The surface covered by the nanobody lay across several strands of the target, a ubiquitin-like domain-containing protein from a Gemmatimonadaceae bacterium, and extended onto neighbouring loops and a short helix. It mixed exposed hydrophobic side chains with charges of both signs. All structures and binding outcomes described here were computed, not measured.

Target sequence: MTSIPFVQSLRTTRDVIRVGDANGAALYVRVEVPDVWDVVRVAASPDASVQSVKSAALAELVPGAEERAWVIKLRGFEVLDESRSLTQAGAVNGTIFLLTHRRRRAVK

Starting nanobody: QVQLQESGGGLVQAGGSLRLSCAASGYTVSDWVNGWYRQAPGKEREFVAAIFEDGQTYYADSVKGRFTISRDNAKNTVYLQMNSLKPEDTAVYYCAARDPDRGRGGYWGQGTQVTVSS

Predicted starting complex, target first:
């Protein structure tokens, strides 16, 4: 018997979301959203803002989110100025952001 | 097959400490995202802590500074050290694991009860 076709149940044959004008080199980062037990993978221009990456992740995983109620963190700390570019905030290829609600949110 | 088994829950007085363990099989804990979630009666499950494959840790704001997630790769076990416990921490605690290279498809343990008396 074949195992559960988990790969087939993923609707994202396009797991990577593009942010910014990535005609040149892109940073590949991921945004973990523990409130919904899910993740998005992002190919972003290094000039793209942290806010644009946050917005893309919320649009995908938490449609209708009030963005001001959500915090994006890098290496354990909130990114206070989300207008900074990914590079200015210290992101590199393989960076893992955490994006979570400032108030507790159900995991489902 | 992936299996997660929590242990270490129990009854403790406010201000006390507990250490939860999550014995994992079917994957290597250092290769995956591992986390702890909790669910209080009548509430939805909420995030507590995560440790990513690169060793970075993240915490819910309500537990930061009091709880520490860690792993022992030799024992393939994930831990949650809970200090300065409050009655608000009373919940069933769940171990969770997810392959970071795939999308949705995480695994959950059966849960362990933590009760903090005032």
């Amino acid at each position: 018997m074949t195992s559960i076709p988990f790969v087939q149940s993923l609707r994202t044959t396009r797991d990577v979301i593009r942010v910014g004008d990535a005609n040149g080199a892109a940073l590949y980062v991921r945004v973990e959203v523990p409130d919904v037990w899910d993740v998005v993978r992002v190919a972003a221009s290094p000039d793209a803002s942290v806010q644009s990456v946050k917005s893309a992740a919320l649009a995908e995983l938490v449609p209708g989110a009030e963005e001001r109620a959500w915090v994006i963190k890098l290496r354990g700390f909130e990114v206070l100025d989300e207008s900074r570019s990914l590079t200015q905030a210290g992101a590199v290829n393989g960076t893992i952001f955490l994006l979570t609600h400032r108030r507790r949110r159900a995991v489902k | 097959q992936v299996q997660l088994q929590e242990s270490g829950g129990g009854l403790v007085q406010a201000g006390g400490s507990l250490r939860l363990s999550c014995a994992a099989s079917g994957y290597t804990v250092s290769d995956w995202v591992n986390g702890w979630y909790r669910q209080a009666p009548g509430k939805e499950r909420e995030f507590v802590a995560a440790i990513f494959e690169d060793g970075q840790t993240y915490y819910a704001d309500s537990v930061k500074g009091r709880f520490t997630i860690s792993r022992d790769n030799a024992k393939n076990t994930v831990y949650l050290q809970m200090n300065s416990l409050k009655p608000e921490d009373t919940a069933v605690y769940y171990c969770a694991a997810r392959d970071p290279d795939r999308g949705r498809g995480g695994y959950w343990g059966q849960g362990t009860q933590v009760t903090v008396s005032s």

Residues were numbered sequentially along each chain, without an antibody numbering scheme. Every mutation was made in the nanobody, on the best design so far, termed the current lead.

## Trial 1: positions 52 and 104

In our computational screen, phenylalanine 52 to leucine with arginine 104 to phenylalanine was predicted to weaken binding greatly. Phe52, in CDR2, had rested against target Glu32 and Ile96, while Arg104, in CDR3, had formed a salt bridge with target Asp38. Phenylalanine could not supply that charge, but no reliable complex emerged to separate the two effects.

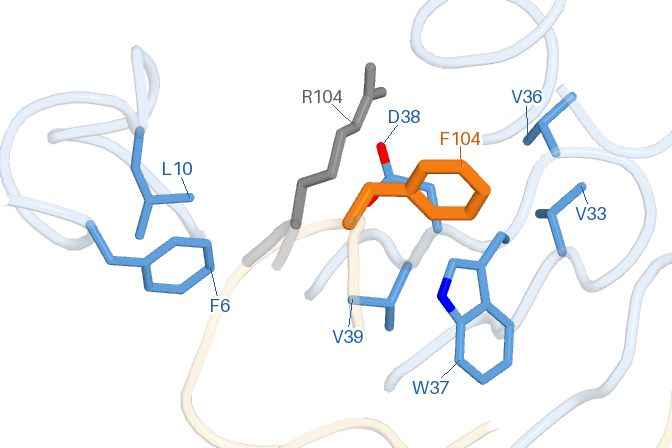
Arginine 104 to phenylalanine, overlaid on the earlier pose near target Trp37 and Asp38, with the old side chain gray, the new orange and target residues blue. Only one of the repeated predictions is pictured each time, with dashes for its possible hydrogen bonds; the description keeps to bonds found in a majority of the models.

## Trial 2: positions 96 and 106

Relative to the current lead, alanine 96 to tyrosine with glycine 106 to isoleucine was expected to bind far worse. Ala96 had lain against target Trp37, which Gly106 only grazed. The variant could not be placed reliably, perhaps because the larger side chains crowded the tryptophan.

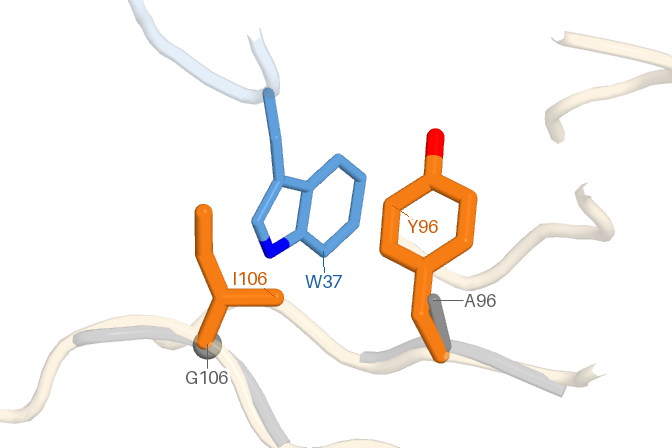
Alanine 96 to tyrosine and glycine 106 to isoleucine, overlaid on the earlier pose beside target Trp37.

## Trial 3: positions 52 and 105

The predicted outcome for phenylalanine 52 to arginine with glycine 105 to methionine was a large loss. Gly105 had made no lasting contact, and no dependable binding mode was found for the variant. Arginine may have been a poor substitute for a ring beside the hydrophobic target Ile96.

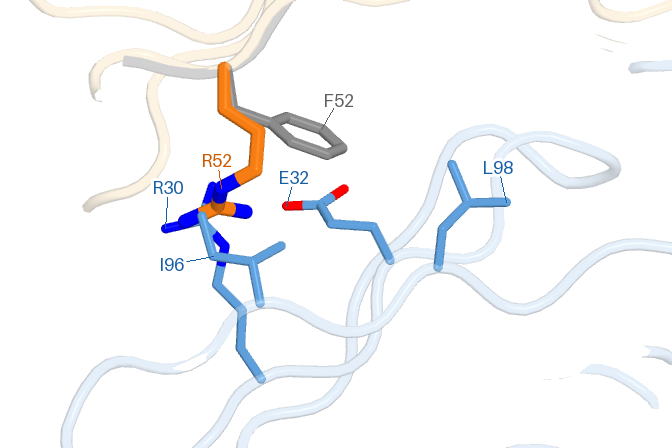
Phenylalanine 52 to arginine, overlaid on the earlier pose near target Glu32 and Ile96.

## Trial 4: positions 53 and 58

For glutamate 53 to serine with tyrosine 58 to histidine, predicted binding was lower. Ser53 gave up a salt bridge to target Arg30, which the nanobody's Asp101 took over as the binder moved. Tyr58 had contacted target Lys73, Gly76 and Leu98 and hydrogen-bonded to the Arg75 backbone; histidine instead met Pro34, Leu98 and Thr100.

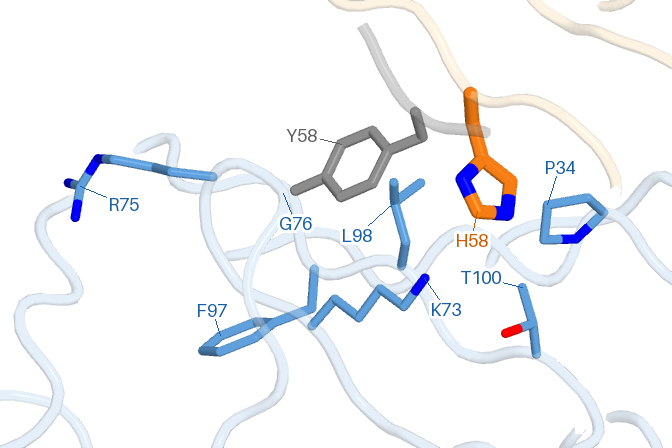
Tyrosine 58 to histidine near target Pro34, Lys73, Leu98 and Thr100.

## Trial 5: position 58

Tyrosine 58 to glycine was predicted to strengthen binding, and the variant became the current lead. Glycine surrendered the ring's contacts and hydrogen bond, only brushing target Leu98. The contacts did not explain the gain, although the tyrosine may have fitted awkwardly.

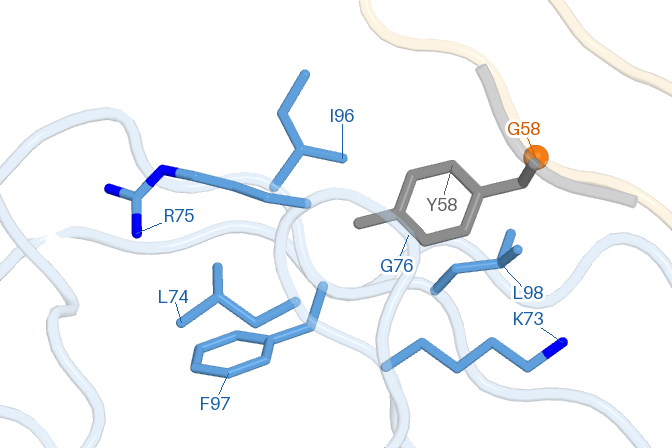
Tyrosine 58 to glycine near target Lys73, Gly76 and Leu98.

## Trial 6: position 53

Compared with the new lead, glutamate 53 to tyrosine was predicted to bind much worse. The salt bridge to target Arg30 became a hydrogen bond, and the ring settled against target Ile96. The nanobody repositioned and its Phe52 lost Ile96, suggesting that the added bulk displaced a neighbour, despite new salt bridges elsewhere.

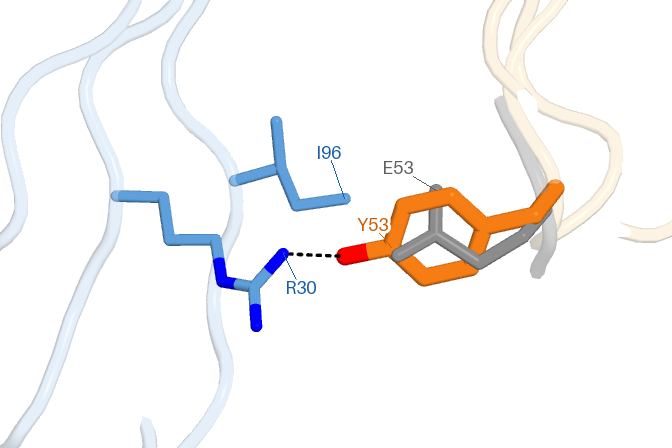
Glutamate 53 to tyrosine beside target Arg30 and Ile96.

## Trial 7: positions 33 and 104

The computed result for valine 33 to aspartate with arginine 104 to histidine was a large loss. Asp33, in CDR1, kept valine's contact with target Trp37 but brought a negative charge close to target Glu32, a likely repulsion. In the altered pose, His104 met target Thr13 and lacked arginine's contact with Ser9 and backbone hydrogen bond to Asp38.

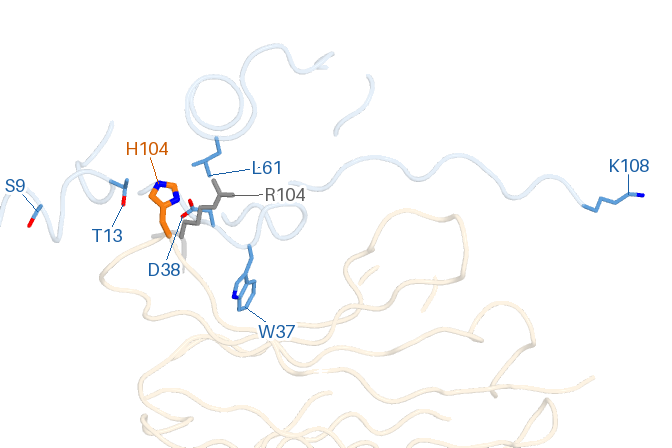
Arginine 104 to histidine near target Ser9, Thr13 and Asp38.

## Trial 8: positions 52 and 105

For phenylalanine 52 to tyrosine with glycine 105 to proline, predicted binding was higher, and both were carried forward. Tyr52 kept target Glu32 and exchanged Ile96 for Leu98. Pro105 retained the backbone hydrogen bond that glycine had by then formed with target Trp37, and possibly stiffened CDR3. The nanobody resettled, bringing its Asp54, Gln56 and Arg104 against target Ile96, Leu98 and Trp37 respectively, while its Asp61 lost a salt bridge to target Lys73.

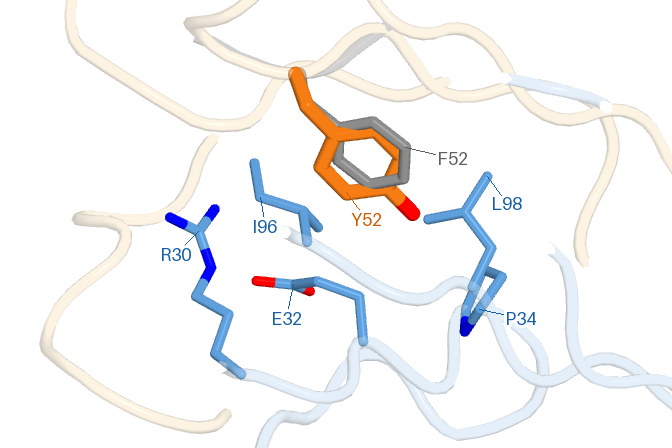
Phenylalanine 52 to tyrosine near target Glu32, Ile96 and Leu98.

## Trial 9: positions 98 and 102

In the screen, arginine 98 to lysine with arginine 102 to leucine was predicted to weaken binding sharply. Lys98 preserved the salt bridge to target Glu32 and contact with Trp37 but lost Val39; position 102 remained peripheral. The nanobody's Arg104 and Pro105 also lost their backbone hydrogen bonds, so keeping the charge at 98 was apparently insufficient to hold this variant's loop in place.

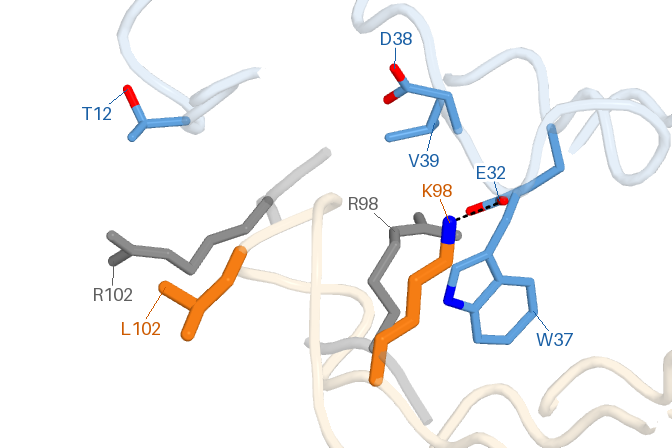
Arginine 98 to lysine and arginine 102 to leucine near target Thr12, Glu32, Trp37 and Val39.

## Trial 10: positions 53 and 58

Relative to the current lead, glutamate 53 to serine with glycine 58 to glutamate was predicted to bind better, and both were retained. Glu58 reached target Pro34 and Thr100 and formed a salt bridge with Lys73, offering charge complementarity that glycine could not. Ser53 released target Arg30, which again paired with the nanobody's Asp101. The same serine had accompanied a loss in trial 4, suggesting that its partner mutation or background mattered.

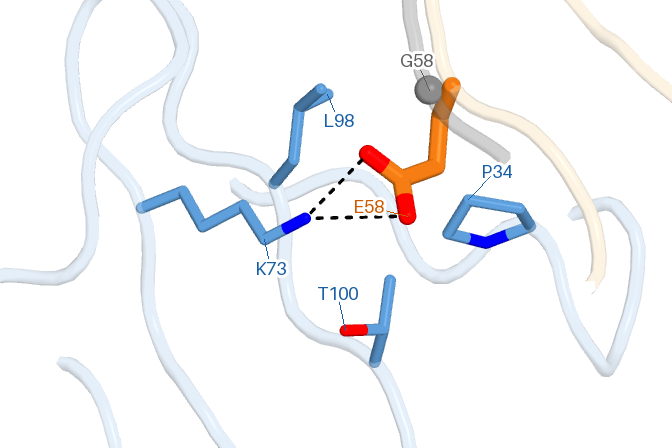
Glycine 58 to glutamate near target Pro34, Lys73 and Thr100.

## Trial 11: positions 98 and 104

The predicted outcome for arginine 98 to asparagine with arginine 104 to serine was a heavy loss. In the lead, these arginines formed salt bridges with target Glu32 and Asp38 respectively, and Arg104 also stretched across target Phe6, Val7, Ser9, Arg11 and Trp37. Short, neutral replacements presumably lacked both the reach and the charge, and no credible complex resulted.

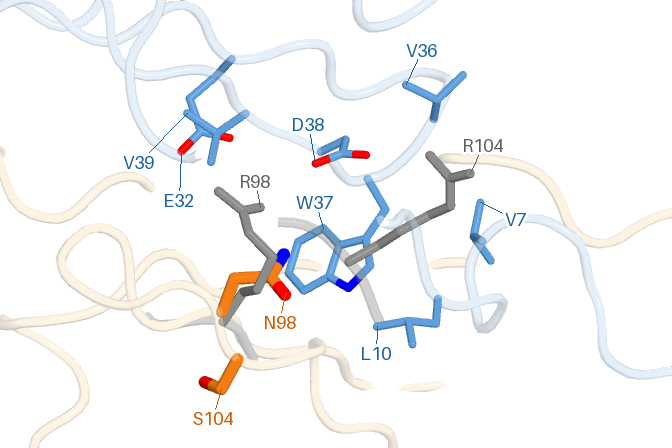
Arginine 98 to asparagine and arginine 104 to serine, overlaid on the earlier pose near target Glu32, Trp37 and Asp38.

## Trial 12: positions 35 and 100

For glycine 35 to proline with proline 100 to isoleucine, computed binding was far lower. Pro35 met target Trp37 more fully, while Ile100 contacted target Arg30 and Ile96 but lost the backbone hydrogen bond to Arg30. The nanobody's Val33 also left Trp37. Moving a proline out of one site and into another may have distorted the backbone.

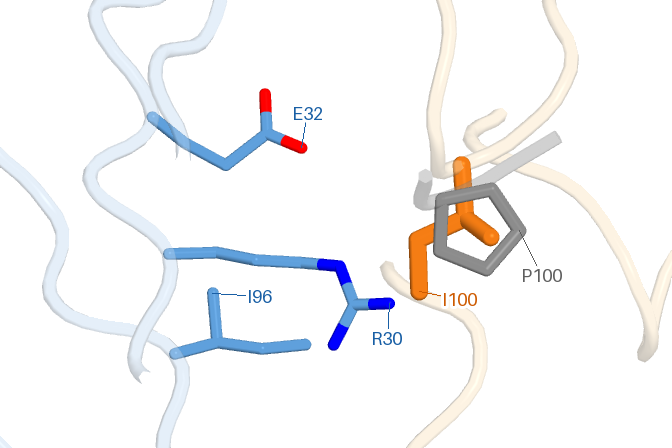
Proline 100 to isoleucine near target Arg30 and Ile96.

## Trial 13: positions 52 and 97

Tyrosine 52 to arginine with alanine 97 to glycine was predicted to weaken binding severely. Tyr52 had covered target Glu32 and Leu98, whereas Ala97 scarcely reached target Trp37. As in trial 3, a variant carrying Arg52 could not be placed with confidence, despite the nearby acidic partner.

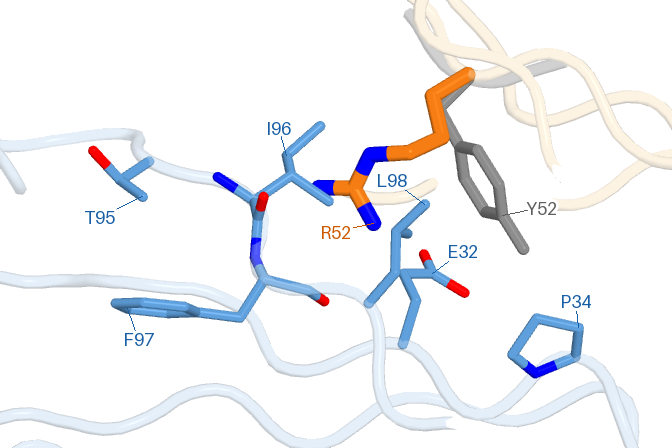
Tyrosine 52 to arginine, overlaid on the earlier pose near target Glu32 and Leu98.

## Trial 14: positions 96 and 104

Against the current lead, alanine 96 to valine with arginine 104 to leucine was expected to bind far worse. No reliable complex was obtained. Valine added bulk beside target Trp37, and leucine could reproduce neither arginine's salt bridge to target Asp38 nor its side-chain hydrogen bonding at Ser9.

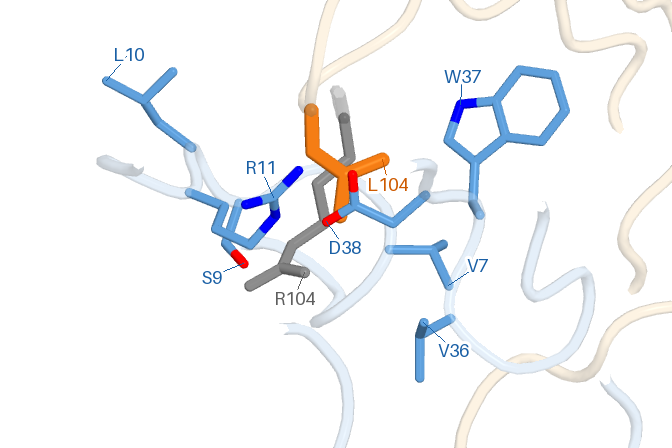
Arginine 104 to leucine, overlaid on the earlier pose near target Ser9, Trp37 and Asp38.

## Trial 15: positions 100 and 103

The modelled outcome for proline 100 to isoleucine with glycine 103 to aspartate was a large loss. Ile100 again lacked the backbone hydrogen bond to target Arg30, and Asp103 lost glycine's slight contacts, possibly repelled by target Asp38. The binder shifted, its Arg102 pairing with Asp38 while its Arg104 withdrew from target Val7.

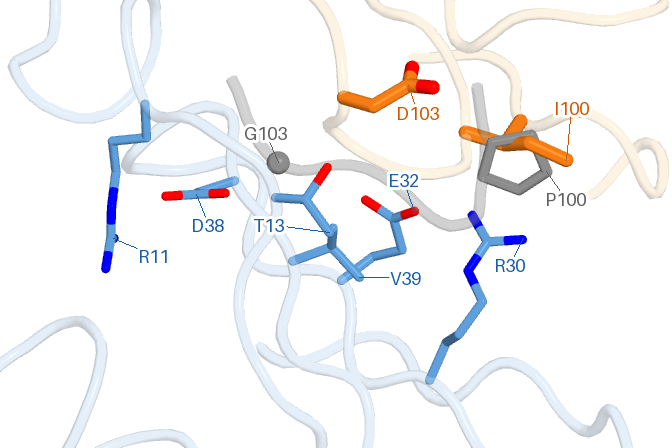
Proline 100 to isoleucine and glycine 103 to aspartate near target Arg30, Asp38 and Val39.

## Trial 16: positions 102 and 105

For arginine 102 to tryptophan with proline 105 to glycine, predicted binding was much lower. Trp102 found a new contact with target Arg14. Gly105 kept the backbone hydrogen bond to target Trp37 but lost the proline ring's contacts with Gln8 and Leu10, and the adjacent Arg104 loosened from target Val7 and Ser9.

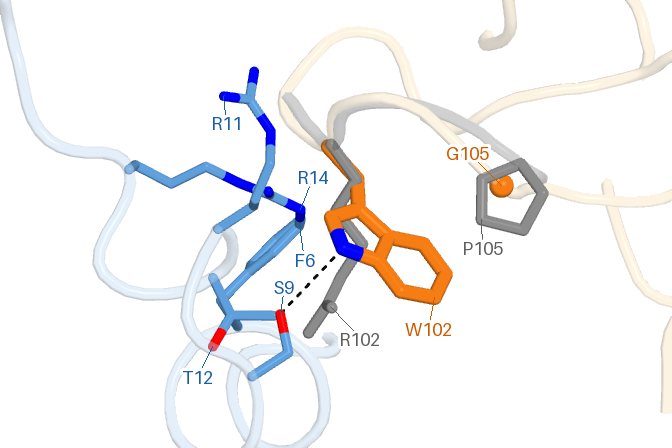
Arginine 102 to tryptophan and proline 105 to glycine near target Ser9, Arg11 and Arg14, with the old binder overlaid on the new pose.

## Trial 17: positions 52 and 96

In our screen, tyrosine 52 to leucine with alanine 96 to isoleucine was predicted to weaken binding. Leu52 still met target Glu32 and Leu98, and Ile96 of the nanobody still met target Trp37, so local contacts explained little. Although hydrogen bonds formed elsewhere, the nanobody's Arg104 lost target Val7 and its bond to the Ser9 backbone.

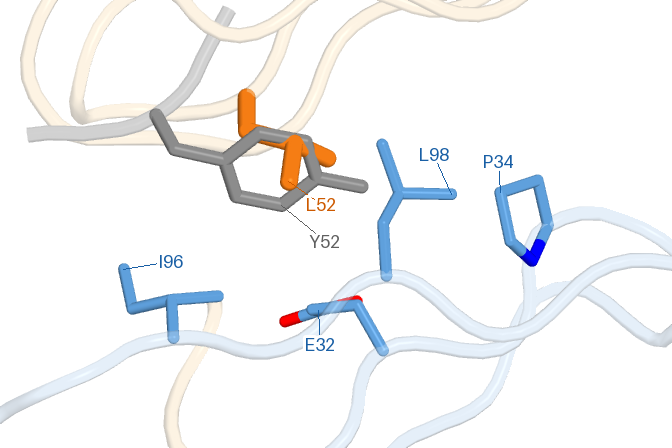
Tyrosine 52 to leucine near target Glu32 and Leu98.

## Trial 18: positions 52 and 100

Relative to the current lead, tyrosine 52 to tryptophan with proline 100 to glutamate was predicted to bind far worse. The variant had no trustworthy binding mode. Tryptophan may have been too large for the site over target Glu32 and Leu98, or removing proline may have loosened the backbone that bonded to target Arg30.

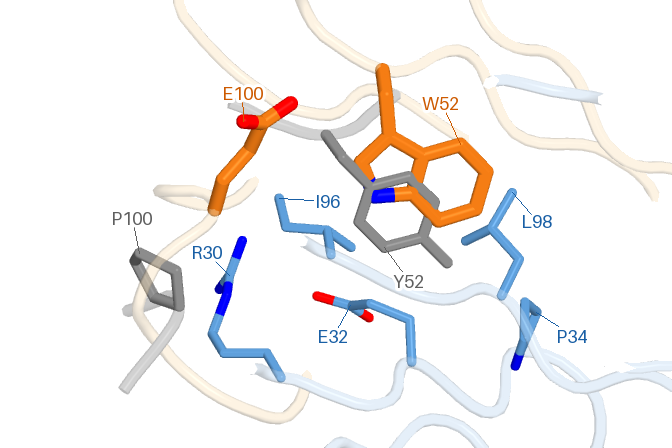
Tyrosine 52 to tryptophan and proline 100 to glutamate, overlaid on the earlier pose near target Arg30, Glu32 and Leu98.

## Trial 19: position 105

The predicted outcome for proline 105 to serine was a large loss. Serine retained neither the contacts with target Gln8 and Leu10 nor the backbone hydrogen bond to Trp37, and the nanobody's Arg104 again slipped from target Val7. This single mutation suggested that proline both filled its site and positioned its neighbour.

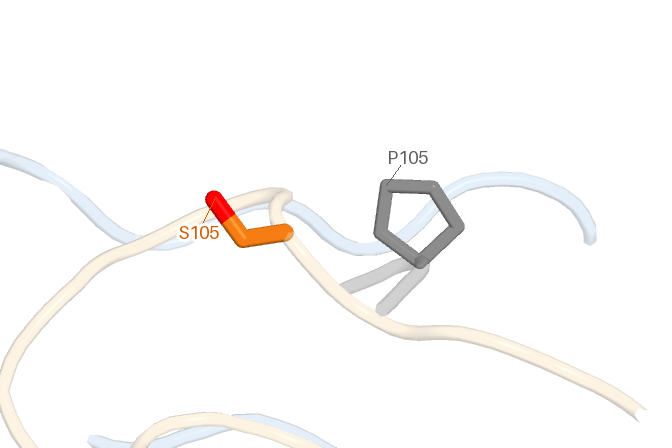
Proline 105 to serine, with the old binder overlaid on the new pose and no target residue close enough to be drawn.

## What the predictions favored

The best design came from trial 10 and carried Tyr52, Ser53, Glu58 and Pro105. Its modelled interface was confident, and it was predicted to bind far better than the starting nanobody.

Final nanobody: QVQLQESGGGLVQAGGSLRLSCAASGYTVSDWVNGWYRQAPGKEREFVAAIYSDGQTEYADSVKGRFTISRDNAKNTVYLQMNSLKPEDTAVYYCAARDPDRGRPGYWGQGTQVTVSS

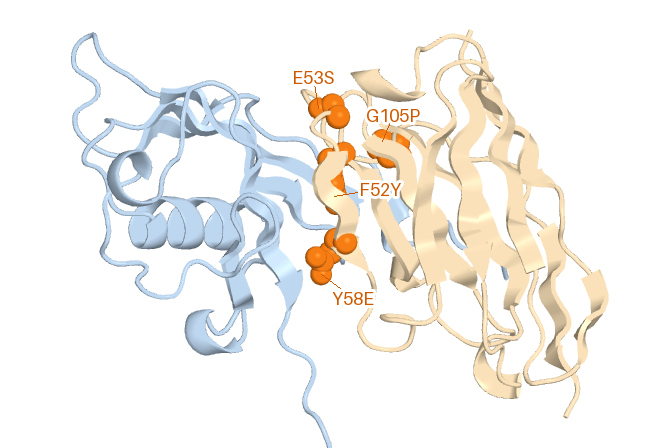
The final complex, with the target pale blue, the binder pale orange and side chains differing from the start as orange spheres.

The interface centred on target Trp37, enclosed by the nanobody's Val33, Tyr37, Ala96, Arg98, Arg104, Pro105 and Trp108. The predictions favored long, positive arginines at 98 and 104, facing target Glu32 and Asp38, and prolines at 100 and 105, whose backbones bonded to target Arg30 and Trp37. In CDR2 they favored tyrosine at 52 over target Leu98 and glutamate at 58 opposite target Lys73, with serine tolerated at 53 when the nanobody's Asp101 paired with target Arg30.

They disfavored bulk at nanobody positions 53 and 96, arginine or tryptophan at 52, acidic residues at 33 and 103, and replacement of those arginines or prolines. Most of these preferences were inferred from paired mutations; only those against Tyr53, Tyr58 and Ser105 rested on single changes.